The target is a GNAT superfamily N-acetyltransferase from Aureimonas pseudogalii, possibly a single domain of it: MSPLVDKEASMNGTTTTLGHVDLSTAATSSETLEADGLLTSKLRIVRITTREGILRAIEIGREFHAESRYGYIPFSEAKFVRAYERLLTRPDTTLGVIVERKGEIVGVMGAEIGDYFLGTGCPIATNYFIYVSGKLRRTVLGGRIALKLMRLFIDWAKANGAHELNVHVTSGIHPAQTDKFMKRLGLQPYGGNYVIKFQS

The starting binder is a nanobody of 115 residues: QVQLQESGGGLVQAGGSLRLSCAASGSLSGTYAMTWYRQAPGKQREWVATMYSSGIEIYASSVEGRFTLSRDNAKNTVYLQMNSLKPEDTAVYYCNLVLNNRHYWGQGTQVTVSS

A model of the two together, with the target as the first chain:
């Protein structure tokens, strides 16, 4: 008998729709990536461990939402904060970070480790989102941030005993570029999402 | 079996600096995470910062900009450089290593910041 099942079911219902990786900058130019290494030395990756941290992430979350295929739906700050309270209450199985550069938030990533819903004993790491600010889109710095966030996700997943890592790309932002970047990282495509939108 | 040795704690005035070290007794190979936690009297243990085997570093917002991780791979040691120390940073600092899904803990080192 588990008193926690209702909480996890509610949070699981929202996490699958927020999985996103914006990797358009990773397909820009390979010759500028080496020069951009100096610029990435000023990046700080800050883990979200307080409610204040969630609040700091609202605006980059709004930016991600606005760019996604869900951008036609009004953004809710209250639902954003509630959905990501699990970063505070489940720190052993979740990871949320912002990327700061010169005091500005330029990236964000959220992820969890949990069981496959029909099984146990095989933890799977799954992203909520991986996003680099649109104003860095198509720049070498943006590509380096995306790479750092993916390496962090992989490192964290491995260090916490995940048997596999799943990246859900459901936002619709640059799906071909995202696929190319993921394959370069060694990820294999195993399906996708199909959508029909009903007009009122 | 890996053992961790913390060092570098002490008494320092507010605004001062300390460098903590966490030395692992064995070679660190494969995927690992080296984490600093701290615990003040009467409070829950707080995550401070993590260094991953890839060199990726993540920080708590309370220490961002003041604390910096670094490492010396030849010595199997991770360092926490603590600058601009505040009385609120007073705590026992613990090093934790996760290696191959196993956790190892150091004994802790006291950091005391006087106002």
């Amino acid at each position: 008998m588990s008193p926690l099942v209702d909480k996890e079911a509610s949070m699981n219902g929202t996490t699958t729709t927020l999985g996103h990786v914006d990797l358009s900058t990773a397909a820009t130019s390979s010759e500028t990536l080496e020069a951009d290494g100096l610029l990435t030395s000023k990046l700080r990756i800050v883990r979200i461990t307080t409610r204040e941290g969630i609040l700091r992430a609202i605006e980059i979350g709004r930016e991600f939402h606005a760019e996604s295929r869900y951008g036609y739906i009004p953004f809710s700050e209250a639902k954003f904060v509630r959905a990501y309270e699990r970063l505070l209450t489940r720190p052993d199985t979740t990871l949320g970070v912002i990327v700061e550069r010169k005091g500005e938030i330029v990236g964000v990533m959220g992820a969890e480790i949990g069981d496959y819903f029909l099984g146990t004993g095989c933890p799977i790491a799954t992203n909520y989102f991986i996003y680099v600010s649109g104003k860095l889109r198509r720049t070498v710095l943006g590509g380096r941030i995306a790479l750092k966030l993916m390496r962090l996700f992989i490192d964290w997943a491995k260090a916490n005993g995940a048997h596999e890592l799943n990246v859900h790309v459901t936002s619709g932002i640059h799906p071909a570029q995202t696929d190319k970047f993921m394959k370069r990282l060694g990820l294999q495509p195993y399906g996708g999402n199909y959508v029909i939108k009903f007009q009122s | 079996q890996v053992q961790l040795q913390e060092s570098g704690g002490g008494l320092v005035q507010a605004g001062g600096s300390l460098r903590l070290s966490c030395a692992a007794s064995g070679s660190l190979s494969g995927t690992y995470a080296m984490t600093w936690y701290r615990q003040a009297p009467g409070k829950q243990r707080e995550w401070v910062a993590t260094m991953y085997s890839s060199g990726i570093e993540i920080y708590a917002s309370s220490v961002e900009g003041r604390f910096t991780l670094s490492r010396d791979n030849a010595k199997n040691t991770v360092y926490l450089q603590m600058n601009s120390l505040k009385p609120e940073d007073t705590a026992v600092y613990y090093c934790n290593l996760v290696l191959n899904n196993r956790h190892y803990w150091g004994q802790g080192t006291q950091v005391t910041v006087s106002s």

Residues are numbered sequentially along each chain, not by an antibody scheme. All structures here are models, and the effects on binding are estimates that no experiment has tested.

The site joins a helical stretch of the target, Lys148 to Asn160, with a strand running from Arg44 to Arg47. In the binder's CDR2, Tyr52, Ser54 and Ile56 face the helix, Ile58 lies between helix and strand, and Tyr59 pairs with the strand through its backbone. Thr31 of CDR1 rests on target Lys158. In the framework, Trp47 meets target Arg47 and Thr49, while Glu64 lies against target Arg44 and Val46, near the like charge of target Glu100.

The first trial changes tyrosine 59 to arginine and is predicted to impair binding. Of the backbone hydrogen bonds to target Ile45 and Arg47, only the latter survives, and CDR1 shifts so that Tyr32 replaces Thr31 against the helix. A positive charge near target Arg44 may disturb the strand pairing.

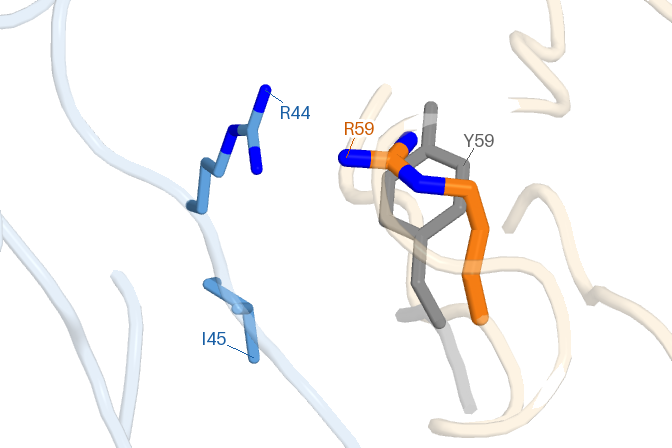
Tyrosine 59 to arginine beside target Arg44 and Ile45, with the old side chain gray, the new one orange and target residues blue. These views use one predicted model apiece and draw its polar contacts as dashes; the text counts only contacts that most of the models share.

Mutating tyrosine 59 to alanine is expected to hurt considerably. The backbone bond to target Ile45 again disappears, this time with no charge added. Although the pairing uses main-chain atoms, it seems to depend on the side chain they carry.

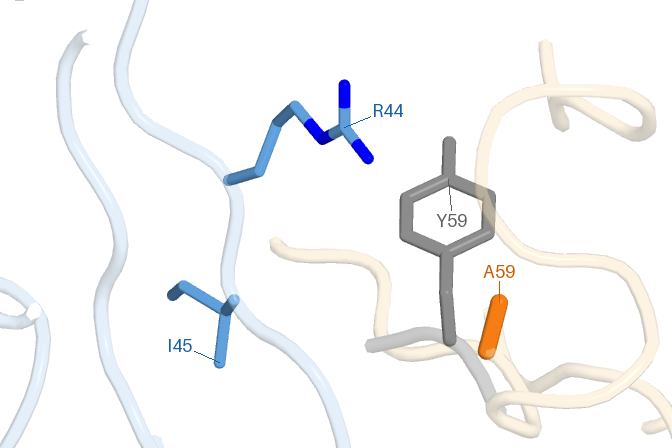
Tyrosine 59 to alanine, shown with target Arg44 and Ile45.

With tyrosine 52 changed to asparagine, the design is far inferior by the score. The ring lies against target Leu152, Asp155 and Trp156, whereas the variant cannot be placed reliably on the target. A short amide probably cannot cover this partly hydrophobic face of the helix.

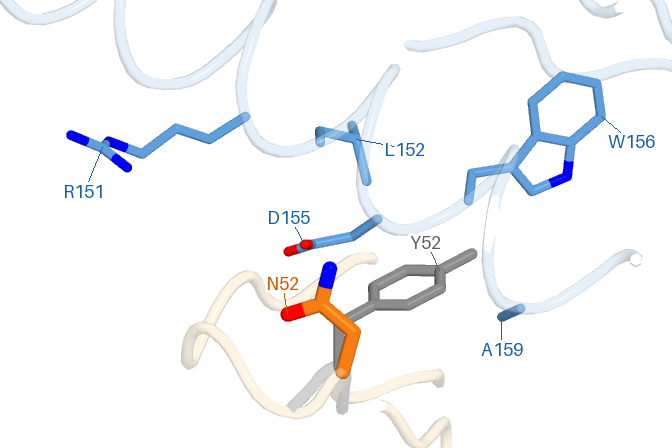
Tyrosine 52 to asparagine, overlaid on the earlier pose, near target Leu152, Asp155 and Trp156.

Glutamate 57 to tyrosine, also in CDR2, is predicted to impair binding severely. Both side chains only graze target Ile45, so the contacts leave the loss unexplained.

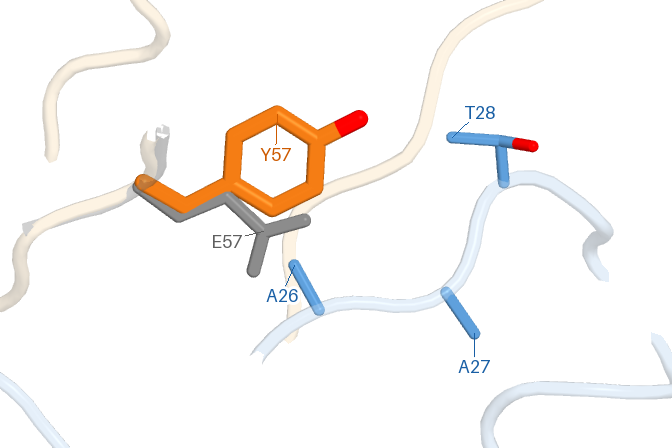
Glutamate 57 to tyrosine, with the old binder overlaid on the new pose, near target Ala26, Ala27 and Thr28.

In CDR3, leucine 99 to arginine is inferior by the score. Neither residue keeps a steady contact with the target, but binder Tyr32 takes over from Thr31 at target Lys158. The effect may be indirect, passing through the arrangement of the binder's loops.

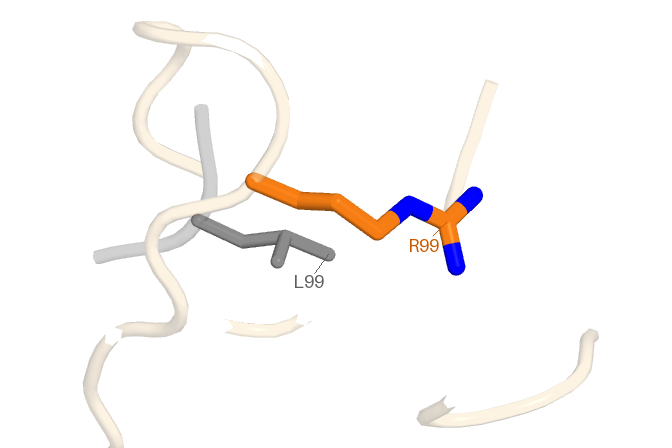
Leucine 99 to arginine, with no target residue near enough to be drawn.

The next trial takes tyrosine 52 to arginine, which is expected to hurt greatly. No dependable pose emerges to replace the ring's packing on target Leu152, Asp155 and Trp156. Arginine could in principle pair with the aspartate, yet it fares poorly as asparagine does, suggesting that the broad aromatic surface is what matters.

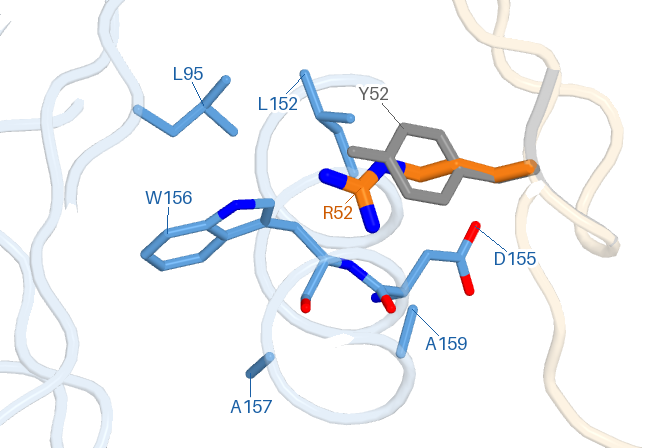
Tyrosine 52 to arginine, overlaid on the earlier pose, near target Leu152, Asp155 and Trp156.

A large drop in predicted binding follows the mutation of serine 54 to lysine. The serine hydrogen bonds to target Asp155, while the lysine variant has no well-defined position on the target. Target Arg151 is also nearby, so a long cation may meet crowding and repulsion.

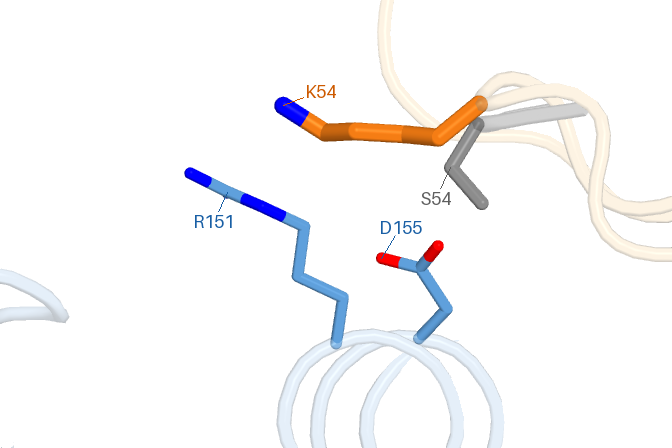
Serine 54 to lysine beside target Arg151 and Asp155.

Isoleucine 56 to glutamate gives a design that is much inferior by the score. Isoleucine rests on target Lys148 and Leu152, and with glutamate the placement of the binder becomes uncertain. Despite the nearby lysine, this spot appears to suit a hydrocarbon, since partly burying a carboxylate costs it its surrounding water.

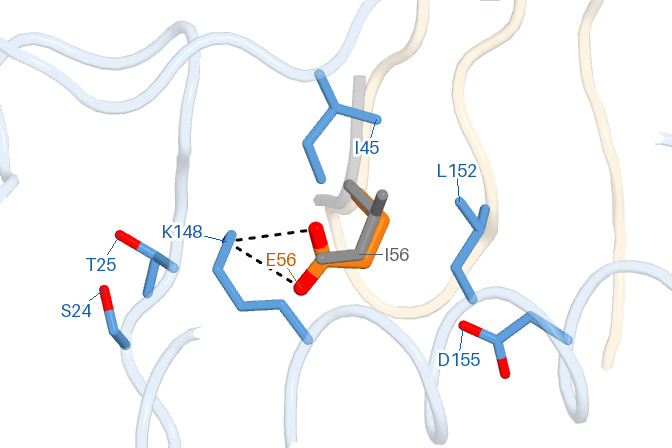
Isoleucine 56 to glutamate, shown with target Ile45, Lys148, Leu152 and Asp155.

Changing serine 54 to arginine is predicted to impair binding sharply. As with lysine, a model with a hydrogen bond to target Asp155 gives way to one with no trustworthy pose. Opposite charge is evidently not enough, and the small size of serine may be as important as its hydroxyl.

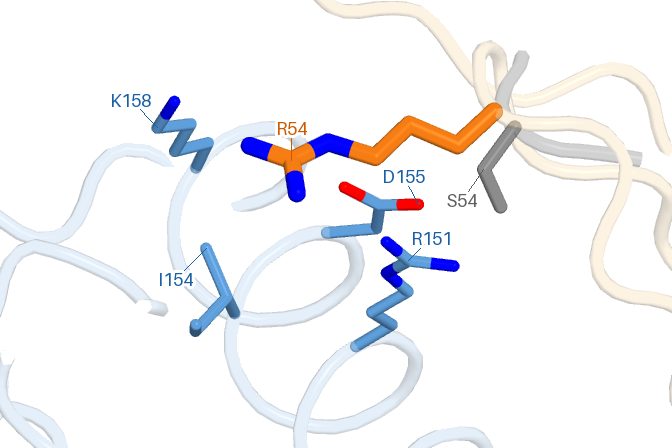
Serine 54 to arginine near target Arg151, Asp155 and Lys158.

Tyrosine 59 to glutamate is predicted to improve binding, and this design becomes the current lead. Glutamate preserves the backbone bonds to target Ile45 and Arg47, adds a salt bridge to Arg44 and packs against Val46. Binder Glu64 meanwhile leaves Val46 and is no longer close to target Glu100. The new charge pair is the likeliest source of the gain, perhaps helped by that relief of repulsion.

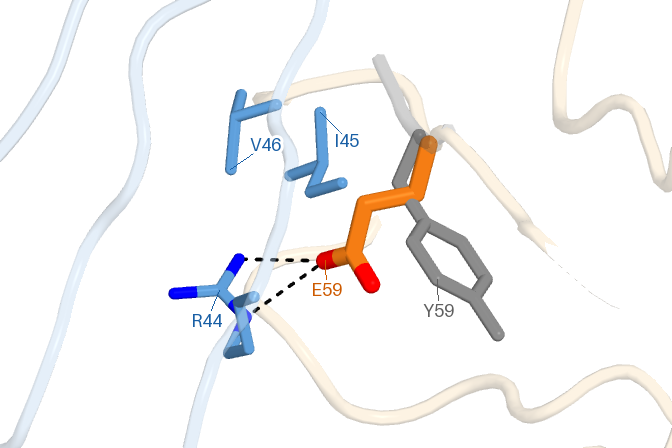
Tyrosine 59 to glutamate beside target Arg44, Ile45 and Val46.

On this background, isoleucine 56 to leucine is expected to hurt. In the current lead the isoleucine touches target Lys148, Arg151 and Leu152, and leucine touches the same residues. The contacts do not account for the difference, though branching close to the backbone may give isoleucine a better fit.

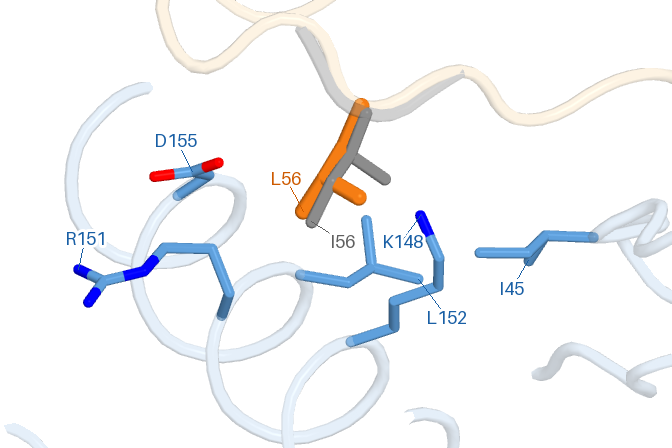
Isoleucine 56 to leucine, shown with target Lys148, Arg151 and Leu152.

By the score, isoleucine 56 to glutamine is markedly inferior to the current lead. Glutamine hydrogen bonds to both the side chain and the backbone of target Lys148 and still packs on Lys148 and Arg151, but it loses Leu152. The polar bonds apparently do not repay the lost hydrophobic contact, in keeping with the result for glutamate.

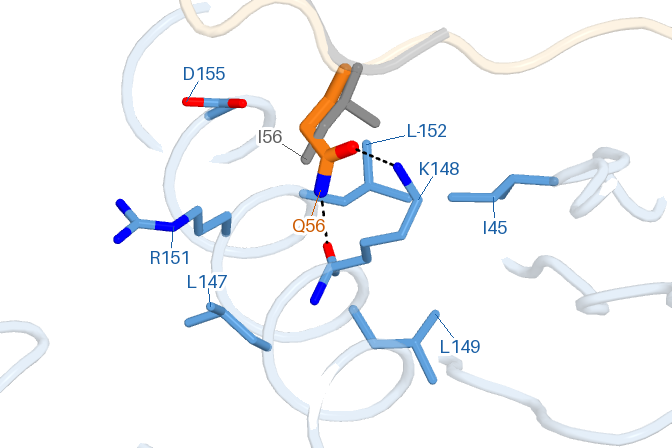
Isoleucine 56 to glutamine, shown with target Lys148, Arg151 and Leu152.

Asparagine 101 to glycine, in CDR3, is expected to help and is carried forward with Glu59. The asparagine hydrogen bonds to the backbone of target Gly161, whereas glycine makes a backbone-to-backbone bond with Ala159. Binder Thr31 also gains contact with target Asp155 and Ala159, and binder Val98 with Asn160. Removing the side chain plausibly lets CDR3 and CDR1 settle closer around the end of the helix.

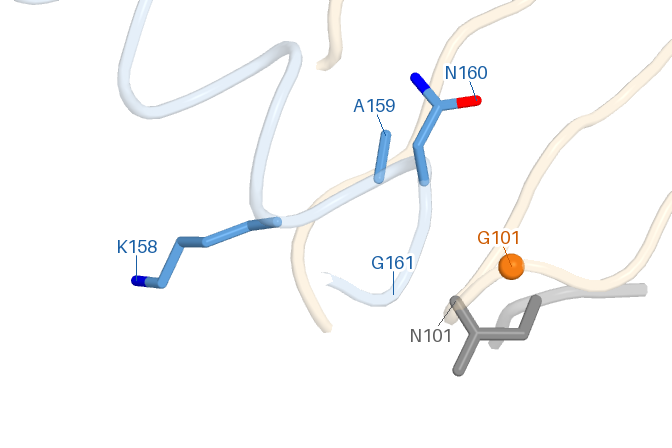
Asparagine 101 to glycine beside target Lys158, Ala159, Asn160 and Gly161.

For asparagine 100 to glycine, predicted binding is essentially unchanged, and the current lead keeps its asparagine. Either residue bonds through its backbone to the backbone of target Ala159, which suggests that this side chain contributes little.

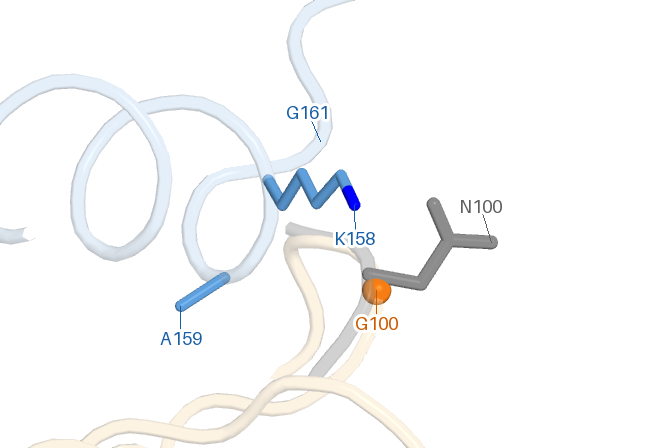
Asparagine 100 to glycine near target Lys158, Ala159 and Gly161.

Leucine 99 to isoleucine is superior by the score and joins Glu59 and Gly101 in the current lead. Each side chain only brushes target Ala159, so direct contact offers no explanation. Taken with the arginine result, the position may act by shaping CDR3, where a beta-branched hydrophobic residue could steady the backbone.

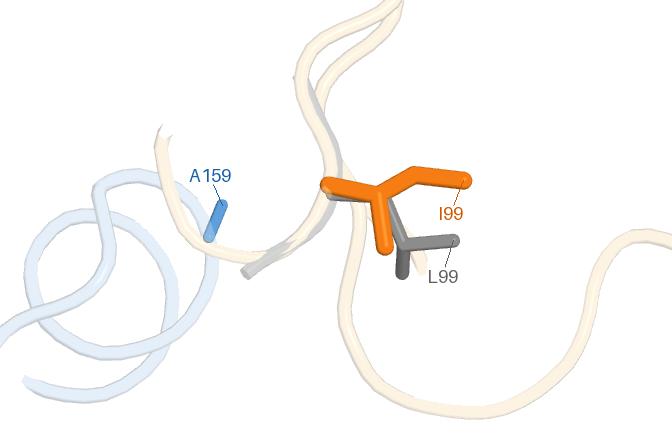
Leucine 99 to isoleucine near target Ala159.

Mutating glutamate 59 to methionine is predicted to impair binding. The backbone bonds to target Ile45 and Arg47 persist, but the salt bridge from this position to Arg44 is lost. Binder Glu64 pairs with Arg44 instead and Trp47 gains contact with target Thr49, without making up the deficit. Since methionine is of broadly similar size, the comparison points to the value of the charge at position 59.

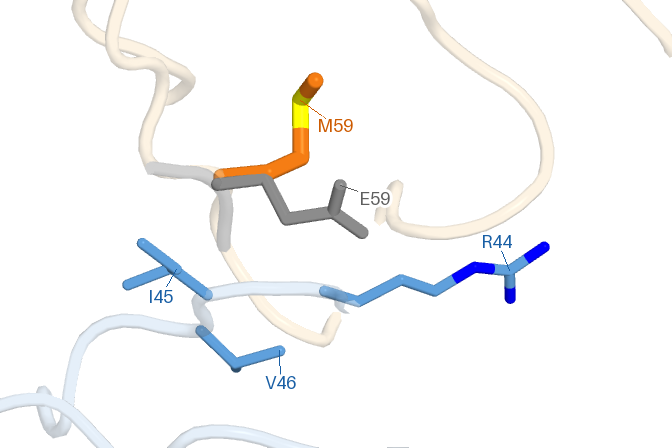
Glutamate 59 to methionine beside target Arg44, Ile45 and Val46.

Isoleucine 58 to arginine is expected to hurt badly. Isoleucine packs on target Ile45 and Leu152, linking strand and helix, and the arginine variant finds no convincing pose. A long, charged side chain is probably hard to accommodate in this hydrophobic groove.

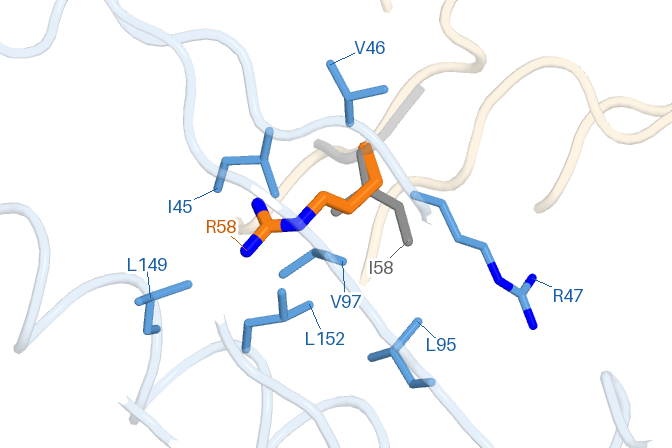
Isoleucine 58 to arginine, overlaid on the earlier pose, among target Ile45, Leu95, Val97 and Leu152.

The best design overall combines tyrosine 59 to glutamate, leucine 99 to isoleucine and asparagine 101 to glycine. It is far superior to the start by the score, and its interface is modeled with confidence.

Its sequence is: QVQLQESGGGLVQAGGSLRLSCAASGSLSGTYAMTWYRQAPGKQREWVATMYSSGIEIEASSVEGRFTLSRDNAKNTVYLQMNSLKPEDTAVYYCNLVINGRHYWGQGTQVTVSS

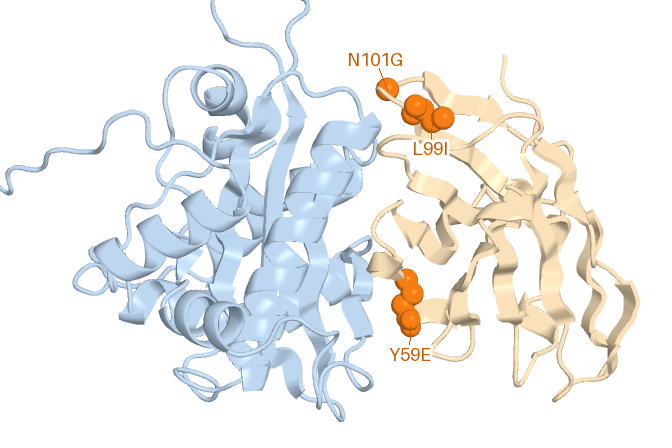
The final complex, with the target pale blue, the binder pale orange and the side chains that differ from the start as orange spheres.

Against this target, the predictions favor a binder whose CDR2 carries the interface. Its core is an aromatic ring at position 52 over target Leu152 and Trp156, a small hydrogen-bonding residue at 54 for Asp155, and isoleucines at 56 and 58 around Leu152. Position 59 does best with glutamate, which pairs with target Arg44 while keeping the backbone bonds to Ile45 and Arg47. At the end of the helix, the models prefer glycine at binder position 101, close to target Ala159, and isoleucine at 99, while 100 accepts either asparagine or glycine.

The same predictions argue against long positive side chains at binder positions 52, 54, 58, 59 and 99, polar replacements at 56, and small residues in place of the rings at 52 and 59. They also disfavor leucine at 56 and tyrosine at 57, for reasons the contacts do not reveal. A charged or polar group looks most useful where it adds to the existing hydrophobic packing and backbone pairing without displacing either.